Mutating an antibody Fv against an ABM domain protein

The target was an ABM domain-containing protein from Verrucomicrobiota: MSQPAVSIHPYFKVHPGKLEAARALLPKFVEKTTSEPGCVFYEFTIHGDVVFCREAYTNAEGALAHLQNVGDILAEMLKLSDLIRLELHGPEQELEKLQGPLADLKPEWFVYETGLRK

The starting binder was this antibody Fv: VH: QVQLQQPGADLVRPGVSVKLSCKASGYTFTDSSMNWVKQRPGQGLEWIGMIIVYIDKERLSQKFKDKATLTVDKSSSTAYMQLSSPTSEDSAVYYCARTAGKTSSIGYWGQGTLVTVSA VL: DIVLTQSPASLTVSLGQRATISCRASKSVRDEFIDRLEWYQQKPGQPPKLLIYRASRLASGIPARFSGSGSRTDFTLTINPVEADDVATYYCQQRKEYPTTFGGGTKLEIK

The predicted pose of the binder on its target:
């Protein structure tokens, strides 16, 4: 990969009593994402009633393709939870491409500063 | 060509709910959000709310929380706004307007539907 | 809610002169690296037309005599030179936070 990834970091606060239903969606997200050539990694983690995703894409186009691919599952997840925080990380030029499509989710934008990739 | 098609007018009796339509064409409907904007005669623009189409998520301004309901039909690429319990205060032009994906701007507007609530 | 205050409420300018319209926000409309402020032109009987996005970017098909400037809370739309076709009401809108509010409008007339 010739540039830093675009990563998405959603925080889903699961509604009381809905954690088991929310967990059941996670394998479906993973299965649907398997076919995405732009996906670098895609990992769910859980802390109490908060479901978090560590996910990265080669570029903005990969991130947008992912959201289209999993949109229906995401809609189901949002019936079970609230998206309490969303972070978008990446190079400025890639985040600029996301400013329209993702603006309405009101993410916090983290512009790439420096880093190491092995 | 992005087009948002709205009926030109709707005459509504007080208290009878009305559902306004906005049919989208010329783009992938699920790639963007649909906004609704109110304008009373001779007055400014007022944002009612929006729906993020691909996740079916409504966001309304507080003023319209009990007045408007926003929905979409993805199969027909049509957005709807329902006005409940209309009064003369609801007589206005109602625009649908699409957030343009690449520019992050509201660059595409319908022609508006003039709603007249008869006294 | 972010309140946008436009000034003046109306102005009258001569053809060929400069028109300047101000939009002041009650809170910064800048996210981490762009100002989420848009300018619209509205003629009677028509929907609003986007002129400027991200405070200073000219929308497609809009003549270069329209320009936007400012940042965070203080923004300006400039029309120079003013032409007869510019008779309209002009609105700013912030899209930083919900609800995405509009300014009260500025009516431009030519005399």
């Amino acid at each position: 990969m010739s540039q830093p990834a675009v990563s998405i970091h959603p925080y889903f606060k699961v509604h009381p009593g809905k954690l088991e239903a929310a967990r059941a969606l996670l394998p479906k997200f993973v299965e649907k994402t398997t076919s995405e050539p732009g996906c670098v990694f895609y990992e769910f983690t859980i802390h109490g009633d908060v479901v978090f995703c560590r996910e990265a894409y080669t570029n903005a186009e990969g991130a947008l393709a992912h959201l289209q691919n999993v949109g229906d599952i995401l809609a189901e997840m949002l019936k079970l939870s609230d998206l309490i925080r969303l972070e978008l990380h990446g190079p400025e030029q890639e985040l600029e491409k996301l400013q329209g499509p993702l603006a309405d989710l009101k993410p916090e934008w983290f512009v790439y500063e420096t880093g190491l990739r092995k | 060509q992005v087009q948002l098609q709205q009926p030109g007018a709707d005459l509504v009796r007080p208290g009878v709910s009305v559902k306004l339509s906005c049919k989208a064409s010329g783009y992938t409907f699920t790639d963007s959000s649909m906004n609704w904007v109110k304008q009373r005669p001779g007055q400014g623009l007022e944002w009612i709310g929006m729906i993020i189409v691909y996740i079916d998520k409504e966001r309304l301004s507080q003023k319209f929380k009990d007045k408007a309901t926003l929905t979409v039909d993805k199969s027909s690429s049509t957005a709807y706004m329902q006005l409940s319990s209309p009064t003369s205060e609801d007589s206005a032009v109602y625009y649908c307007a699409r957030t343009a994906g690449k520019t992050s701007s509201i660059g595409y507007w319908g022609q508006g539907t003039l709603v007249t609530v008869s006294a | 809610d972010i309140v946008l205050t436009q000034s003046p409420a109306s102005l009258t300018v001569s053809l060929g002169q400069r028109a300047t319209i101000s939009c002041r926000a009650s809170k910064s409309v800048r996210d981490e690296f762009i100002d989420r402020l848009e300018w619209y032109q509205q003629k009677p009987g028509q929907p609003p037309k986007l002129l400027i996005y991200r405070a200073s970017r000219l929308a497609s098909g809009i003549p270069a005599r329209f320009s936007g400037s400012g940042s965070r809370t203080d923004f300006t739309l400039t029309i120079n030179p003013v032409e007869a076709d510019d008779v309209a009401t002009y609105y700013c809108q912030q899209r930083k936070e919900y609800p995405t509010t509009f300014g009260g409008g500025t009516k431009l007339e030519i005399k």

Binder residues carry H: or L: for the heavy or light chain and are numbered sequentially along each; unprefixed residues belong to the target. Structures and mutation effects were all inferred from computed models, not measured.

The site combined a helical surface bearing L64, L67, Q68, D72, L74 and L78 with a stretch running from Q99 to W109. Initially, H:Y54 and H:I55 lay against the leucines, H:T30 and H:D31 hydrogen-bonded to Q68, and framework residue H:K74 formed a salt bridge with D72. H:S33, L:R95 and L:Y98 converged on D104. Each new design was built from, and compared with, the best so far, called the working design.

The first design combined H:D31->N, H:I52->L and H:Y54->M, and was expected to reduce affinity. H:L52 kept its predecessor's contacts, and H:M54 spread from L67 to L64 and Q68. However, H:N31 traded the Q68 hydrogen bond for packing against P101, the binder shifted, and the D72 salt bridge broke. The starting sequence stayed.

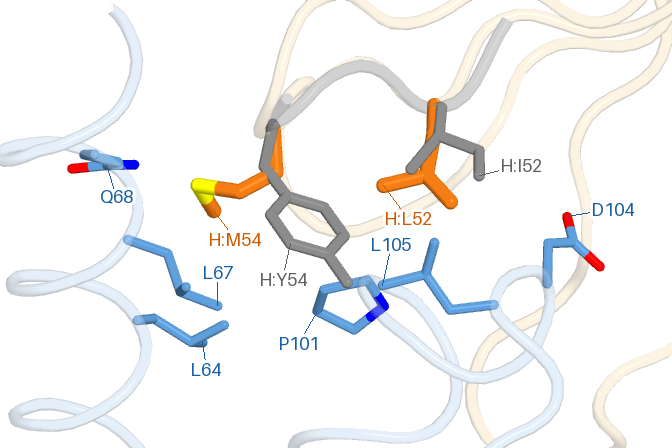
H:Y54->M and H:I52->L near L67, Q68, D104 and L105, with the old binder overlaid on the new pose; old side chains are gray, new ones orange and target residues blue. Throughout, dashed lines are the polar contacts of just the one model drawn; the description keeps to bonds found in a majority of the models.

With H:S33->T, H:Y54->F, L:D31->Y and L:Y98->F, the modelled interface improved. Lacking tyrosine's hydroxyl, H:F54 in CDR-H2 settled into a hydrophobic patch of L67, L74, P101 and L102. L:Y31 hydrogen-bonded to the backbone of K106 and P107, which the shorter aspartate had not done, and H:T33 preserved the bond to D104. These gains apparently outweighed the loss of the Q68 hydrogen bonds and of the L:Y98 bond to the D104 backbone. This became the working design.

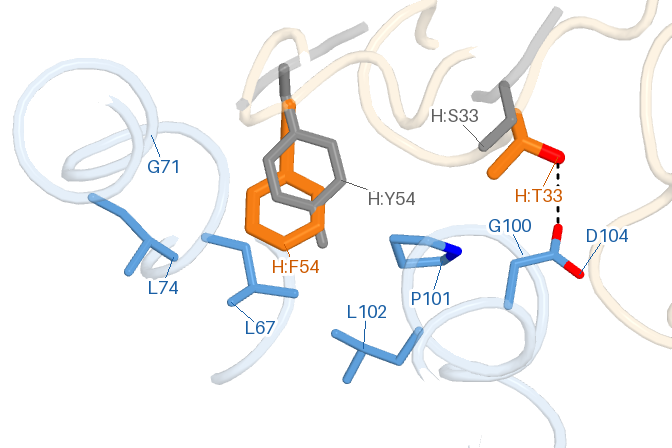
H:Y54->F and H:S33->T beside L67, L74, P101, L102 and D104.

The set H:S32->G, H:F54->N, H:I55->L and H:R59->K was predicted to be severely damaging and was discarded. The binder could no longer be placed reliably, so its new contacts were unknown. Putting a small polar asparagine in the hydrophobic patch was one plausible cause.

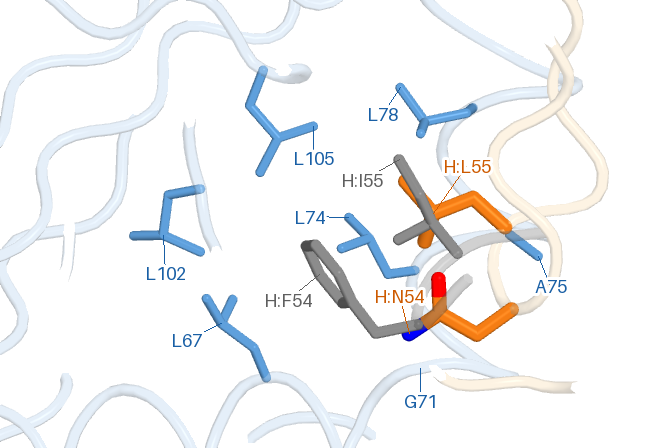
H:F54->N and H:I55->L with L67, L74, L78 and L102.

Introducing H:T30->Q, H:T33->Y and H:I55->P was expected to reduce affinity sharply. No dependable binding geometry emerged, and the mutations were dropped. Tyrosine may have been too bulky where threonine had bonded to D104, while proline could have distorted the loop that met L74 and L78.

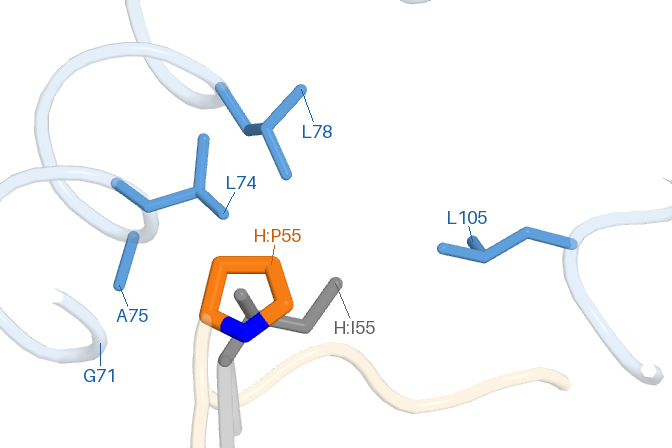
H:I55->P near L74 and L78, overlaid on the earlier pose.

In CDR-H3, H:T99->E and H:G101->R made the modelled interface deteriorate badly, leaving the binder's position uncertain. H:T99 had grazed D104, so glutamate there may have brought like charges together. Arginine added considerable bulk where glycine had made a backbone hydrogen bond with G100. Neither was kept.

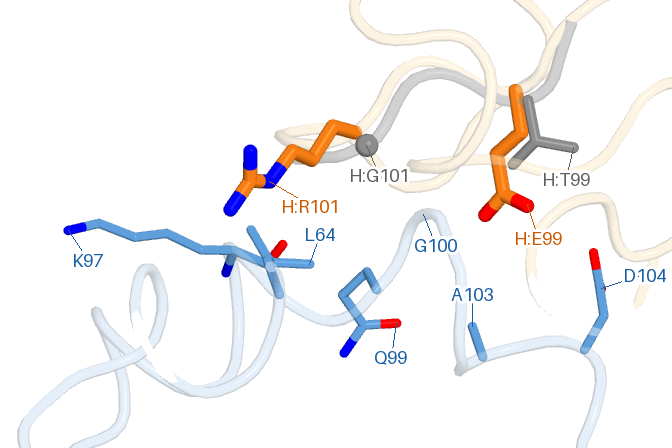
H:G101->R and H:T99->E near G100 and D104, overlaid on the earlier pose.

Together, H:S32->G, L:E32->Y and L:F98->S were predicted to be highly damaging. L:Y32 rested on W109 as glutamate had, but L:S98 gave up the ring's packing against D104 and K106, and H:G32 made no lasting contact. The binder moved, regaining hydrogen bonds to Q68 while H:T33 lost its bond to D104 and H:F54 left L74 and P101. The working design stood.

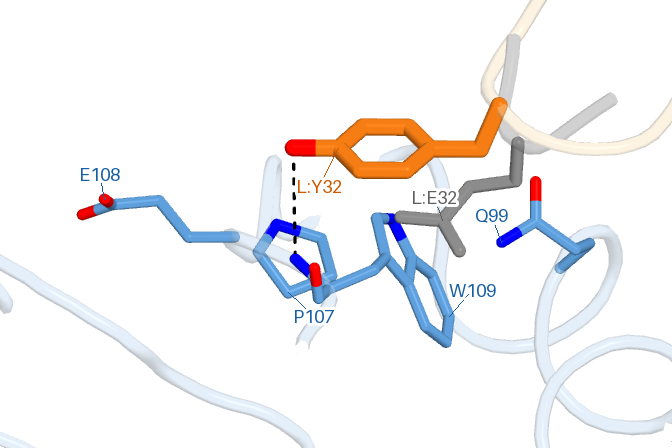
L:E32->Y beside W109, with the old binder overlaid on the new pose.

The pair H:T99->N and H:T103->S was expected to enhance affinity. Where H:T99 had only brushed D104, asparagine packed against G100 and hydrogen-bonded to its backbone, which glycine leaves accessible. H:S103 made only a faint new contact with Q99, so the neutral amide seemed the likelier contributor. Both were carried forward.

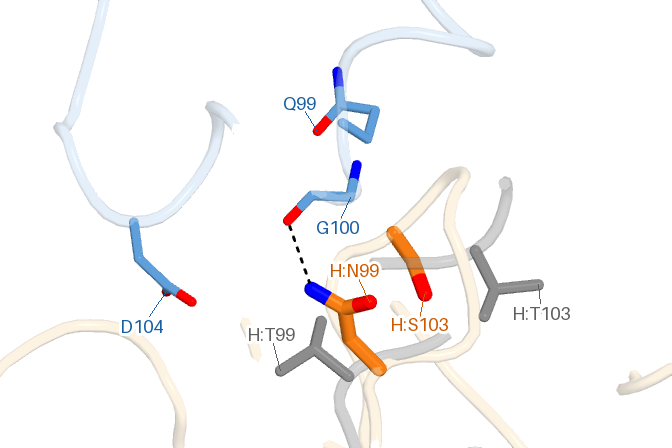
H:T99->N and H:T103->S with Q99, G100 and D104.

Next came H:D31->N, H:S32->F and L:R95->K, which were predicted to be advantageous and were adopted. H:N31 stayed against L64, now without a charge beside that leucine, and H:F32 covered G100, which serine had scarcely reached. L:K95 lost arginine's salt bridge to D104, so the benefit may have come from the heavy chain.

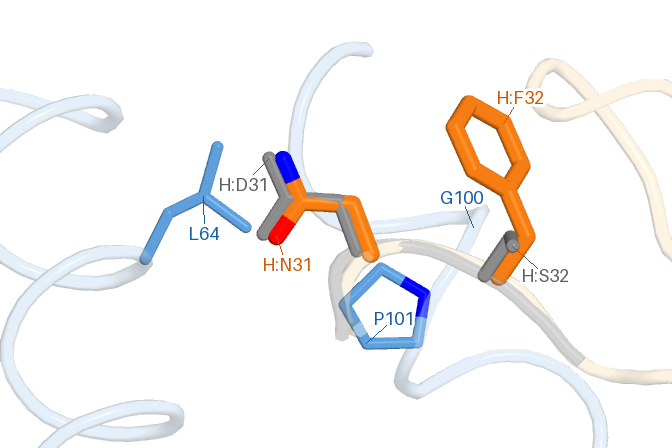
H:D31->N and H:S32->F near L64, G100 and P101.

The modelled interface improved with the single mutation L:E32->Q in CDR-L1. Glutamate had by then no stable partner, whereas glutamine hydrogen-bonded to the P107 backbone and packed against E108. An amide can donate a hydrogen bond and avoids repelling a neighboring acid, which probably explained the gain. L:K95 also formed a salt bridge with D104, although H:G101 lost its bond to G100. The mutation joined the working design.

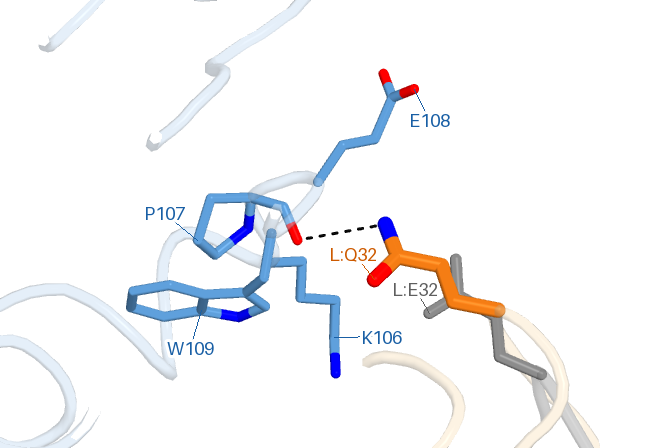
L:E32->Q alongside K106, P107, E108 and W109.

H:G101->T was predicted to be tolerated, with essentially no change. It restored the backbone hydrogen bond with G100, but H:F54 slipped off P101 and L102, and other packing rearranged. Gains and losses seemed to cancel, and glycine was retained.

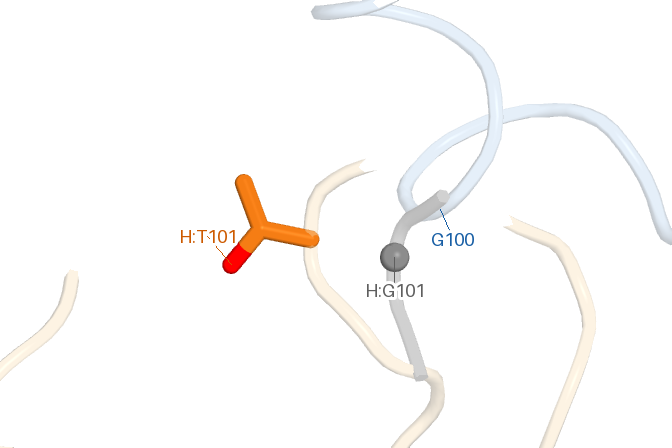
H:G101->T next to G100.

A design carrying H:T33->Y, H:F54->H and L:F98->H was expected to reduce affinity greatly and was rejected. It yielded no trustworthy complex. Both histidines put more polar rings where phenylalanines had packed, against the hydrophobic patch and K106, and tyrosine again replaced a compact partner of D104. Any of these could have been responsible.

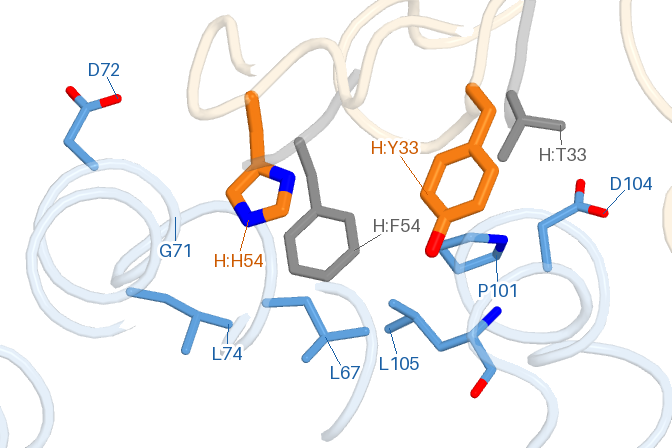
H:F54->H and H:T33->Y near L67, L74, P101 and D104, overlaid on the earlier pose.

Under H:T30->S, H:I52->V, H:S104->R and L:Y31->S, the modelled interface deteriorated. The first two left their contacts unchanged. H:R104 lost serine's packing on A103, L:S31 lost tyrosine's hold on K106, and L:K95 let go of both D104 and K106. A new bond from H:N31 to Q68 apparently could not compensate, and the set was abandoned.

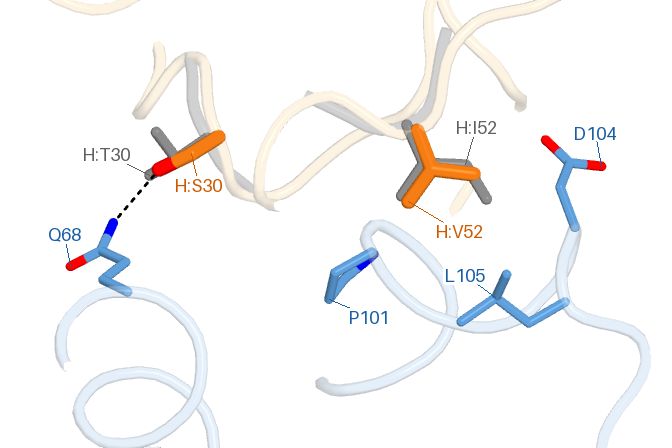
H:I52->V and H:T30->S with Q68, P101, D104 and L105.

On its own, H:F54->L was predicted to be very damaging. Leucine kept L67 and picked up Q68 but lost L74, P101 and L102, and the D72 salt bridge disappeared. Hydrophobicity alone was evidently insufficient: the broad, flat ring seemed necessary to span the patch. Phenylalanine stayed.

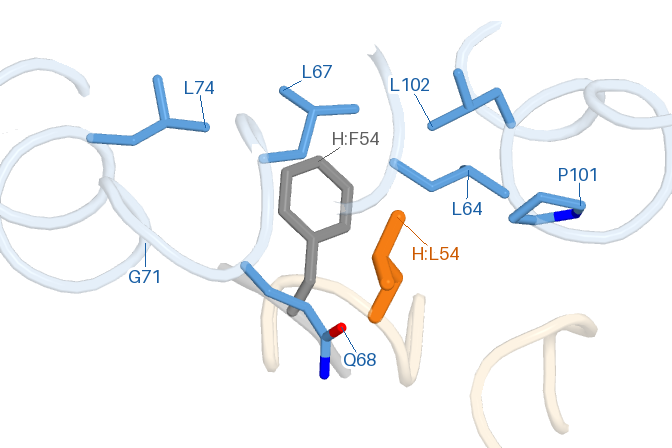
H:F54->L among L67, Q68, L74, P101 and L102.

Pairing H:T30->A with H:G101->T was expected to leave affinity about the same. H:A30 packed against Q68, which threonine had only skimmed, and H:T101 again bonded to the G100 backbone. Against this, H:T33 lost D104 and H:F54 lost P101. The working design was unchanged.

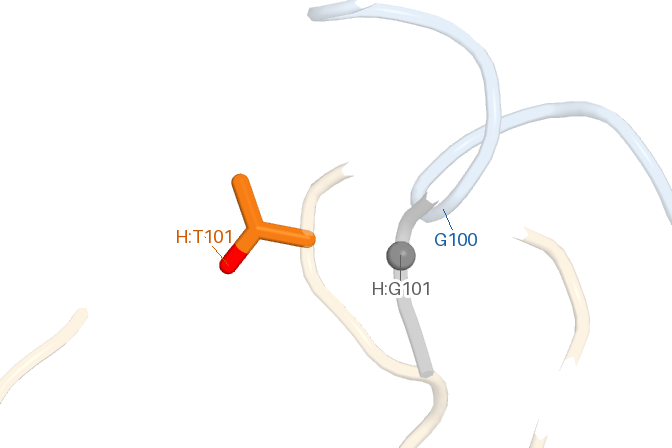
H:G101->T, from the design containing H:T30->A, beside G100.

The combination H:N31->L, H:F54->Y and H:I55->V was predicted to be damaging and was set aside. H:L31 extended from L64 to L67 and Q68, and H:V55 exchanged G71 for A75 and L78. H:Y54 hydrogen-bonded to the P101 backbone but left L74, while H:N99 lost its bond to G100. Those losses may have mattered, though with so much new packing the contacts did not clearly explain the result.

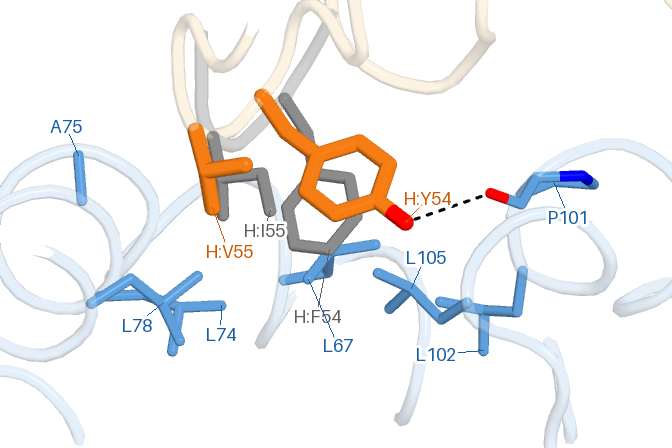
H:F54->Y and H:I55->V with L67, L74, A75, L78 and P101.

The best design overall was the one completed by L:E32->Q. It also carried H:D31->N, H:S32->F, H:S33->T, H:Y54->F, H:T99->N, H:T103->S, L:D31->Y, L:R95->K and L:Y98->F. Its interface was modelled with confidence, and its predicted affinity was far better than at the start.

Its sequence was: VH: QVQLQQPGADLVRPGVSVKLSCKASGYTFTNFTMNWVKQRPGQGLEWIGMIIVFIDKERLSQKFKDKATLTVDKSSSTAYMQLSSPTSEDSAVYYCARNAGKSSSIGYWGQGTLVTVSA VL: DIVLTQSPASLTVSLGQRATISCRASKSVRYQFIDRLEWYQQKPGQPPKLLIYRASRLASGIPARFSGSGSRTDFTLTINPVEADDVATYYCQQKKEFPTTFGGGTKLEIK

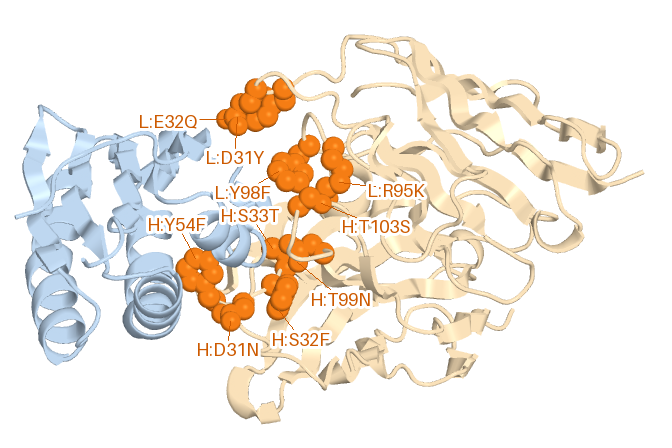
The final complex, with the target pale blue, the binder pale orange and side chains differing from the start as orange spheres.

For this target, the predictions favored phenylalanine at H:54, spanning L67, L74, P101 and L102, supported by aliphatic residues at H:52 and H:55 and the salt bridge from H:K74 to D72. Around D104, they favored a small hydroxyl side chain at H:33 and a positive charge at L:95. G100 suited an aromatic ring at H:32 and a neutral amide at H:99, while K106 through E108 suited aromatics at L:31 and L:98 and glutamine at L:32. The clearest single-mutation evidence was for H:F54 and L:Q32; most other preferences came from grouped changes.

The predictions argued against leucine at H:54 and an acid at L:32. Less directly, they disfavored small polar residues at H:54, tyrosine at H:33, glycine at H:32, charges at H:99 and H:101, and loss of the light-chain rings beside K106. Hydrogen bonds to Q68 appeared dispensable and not worth gaining at the expense of the hydrophobic patch or D104.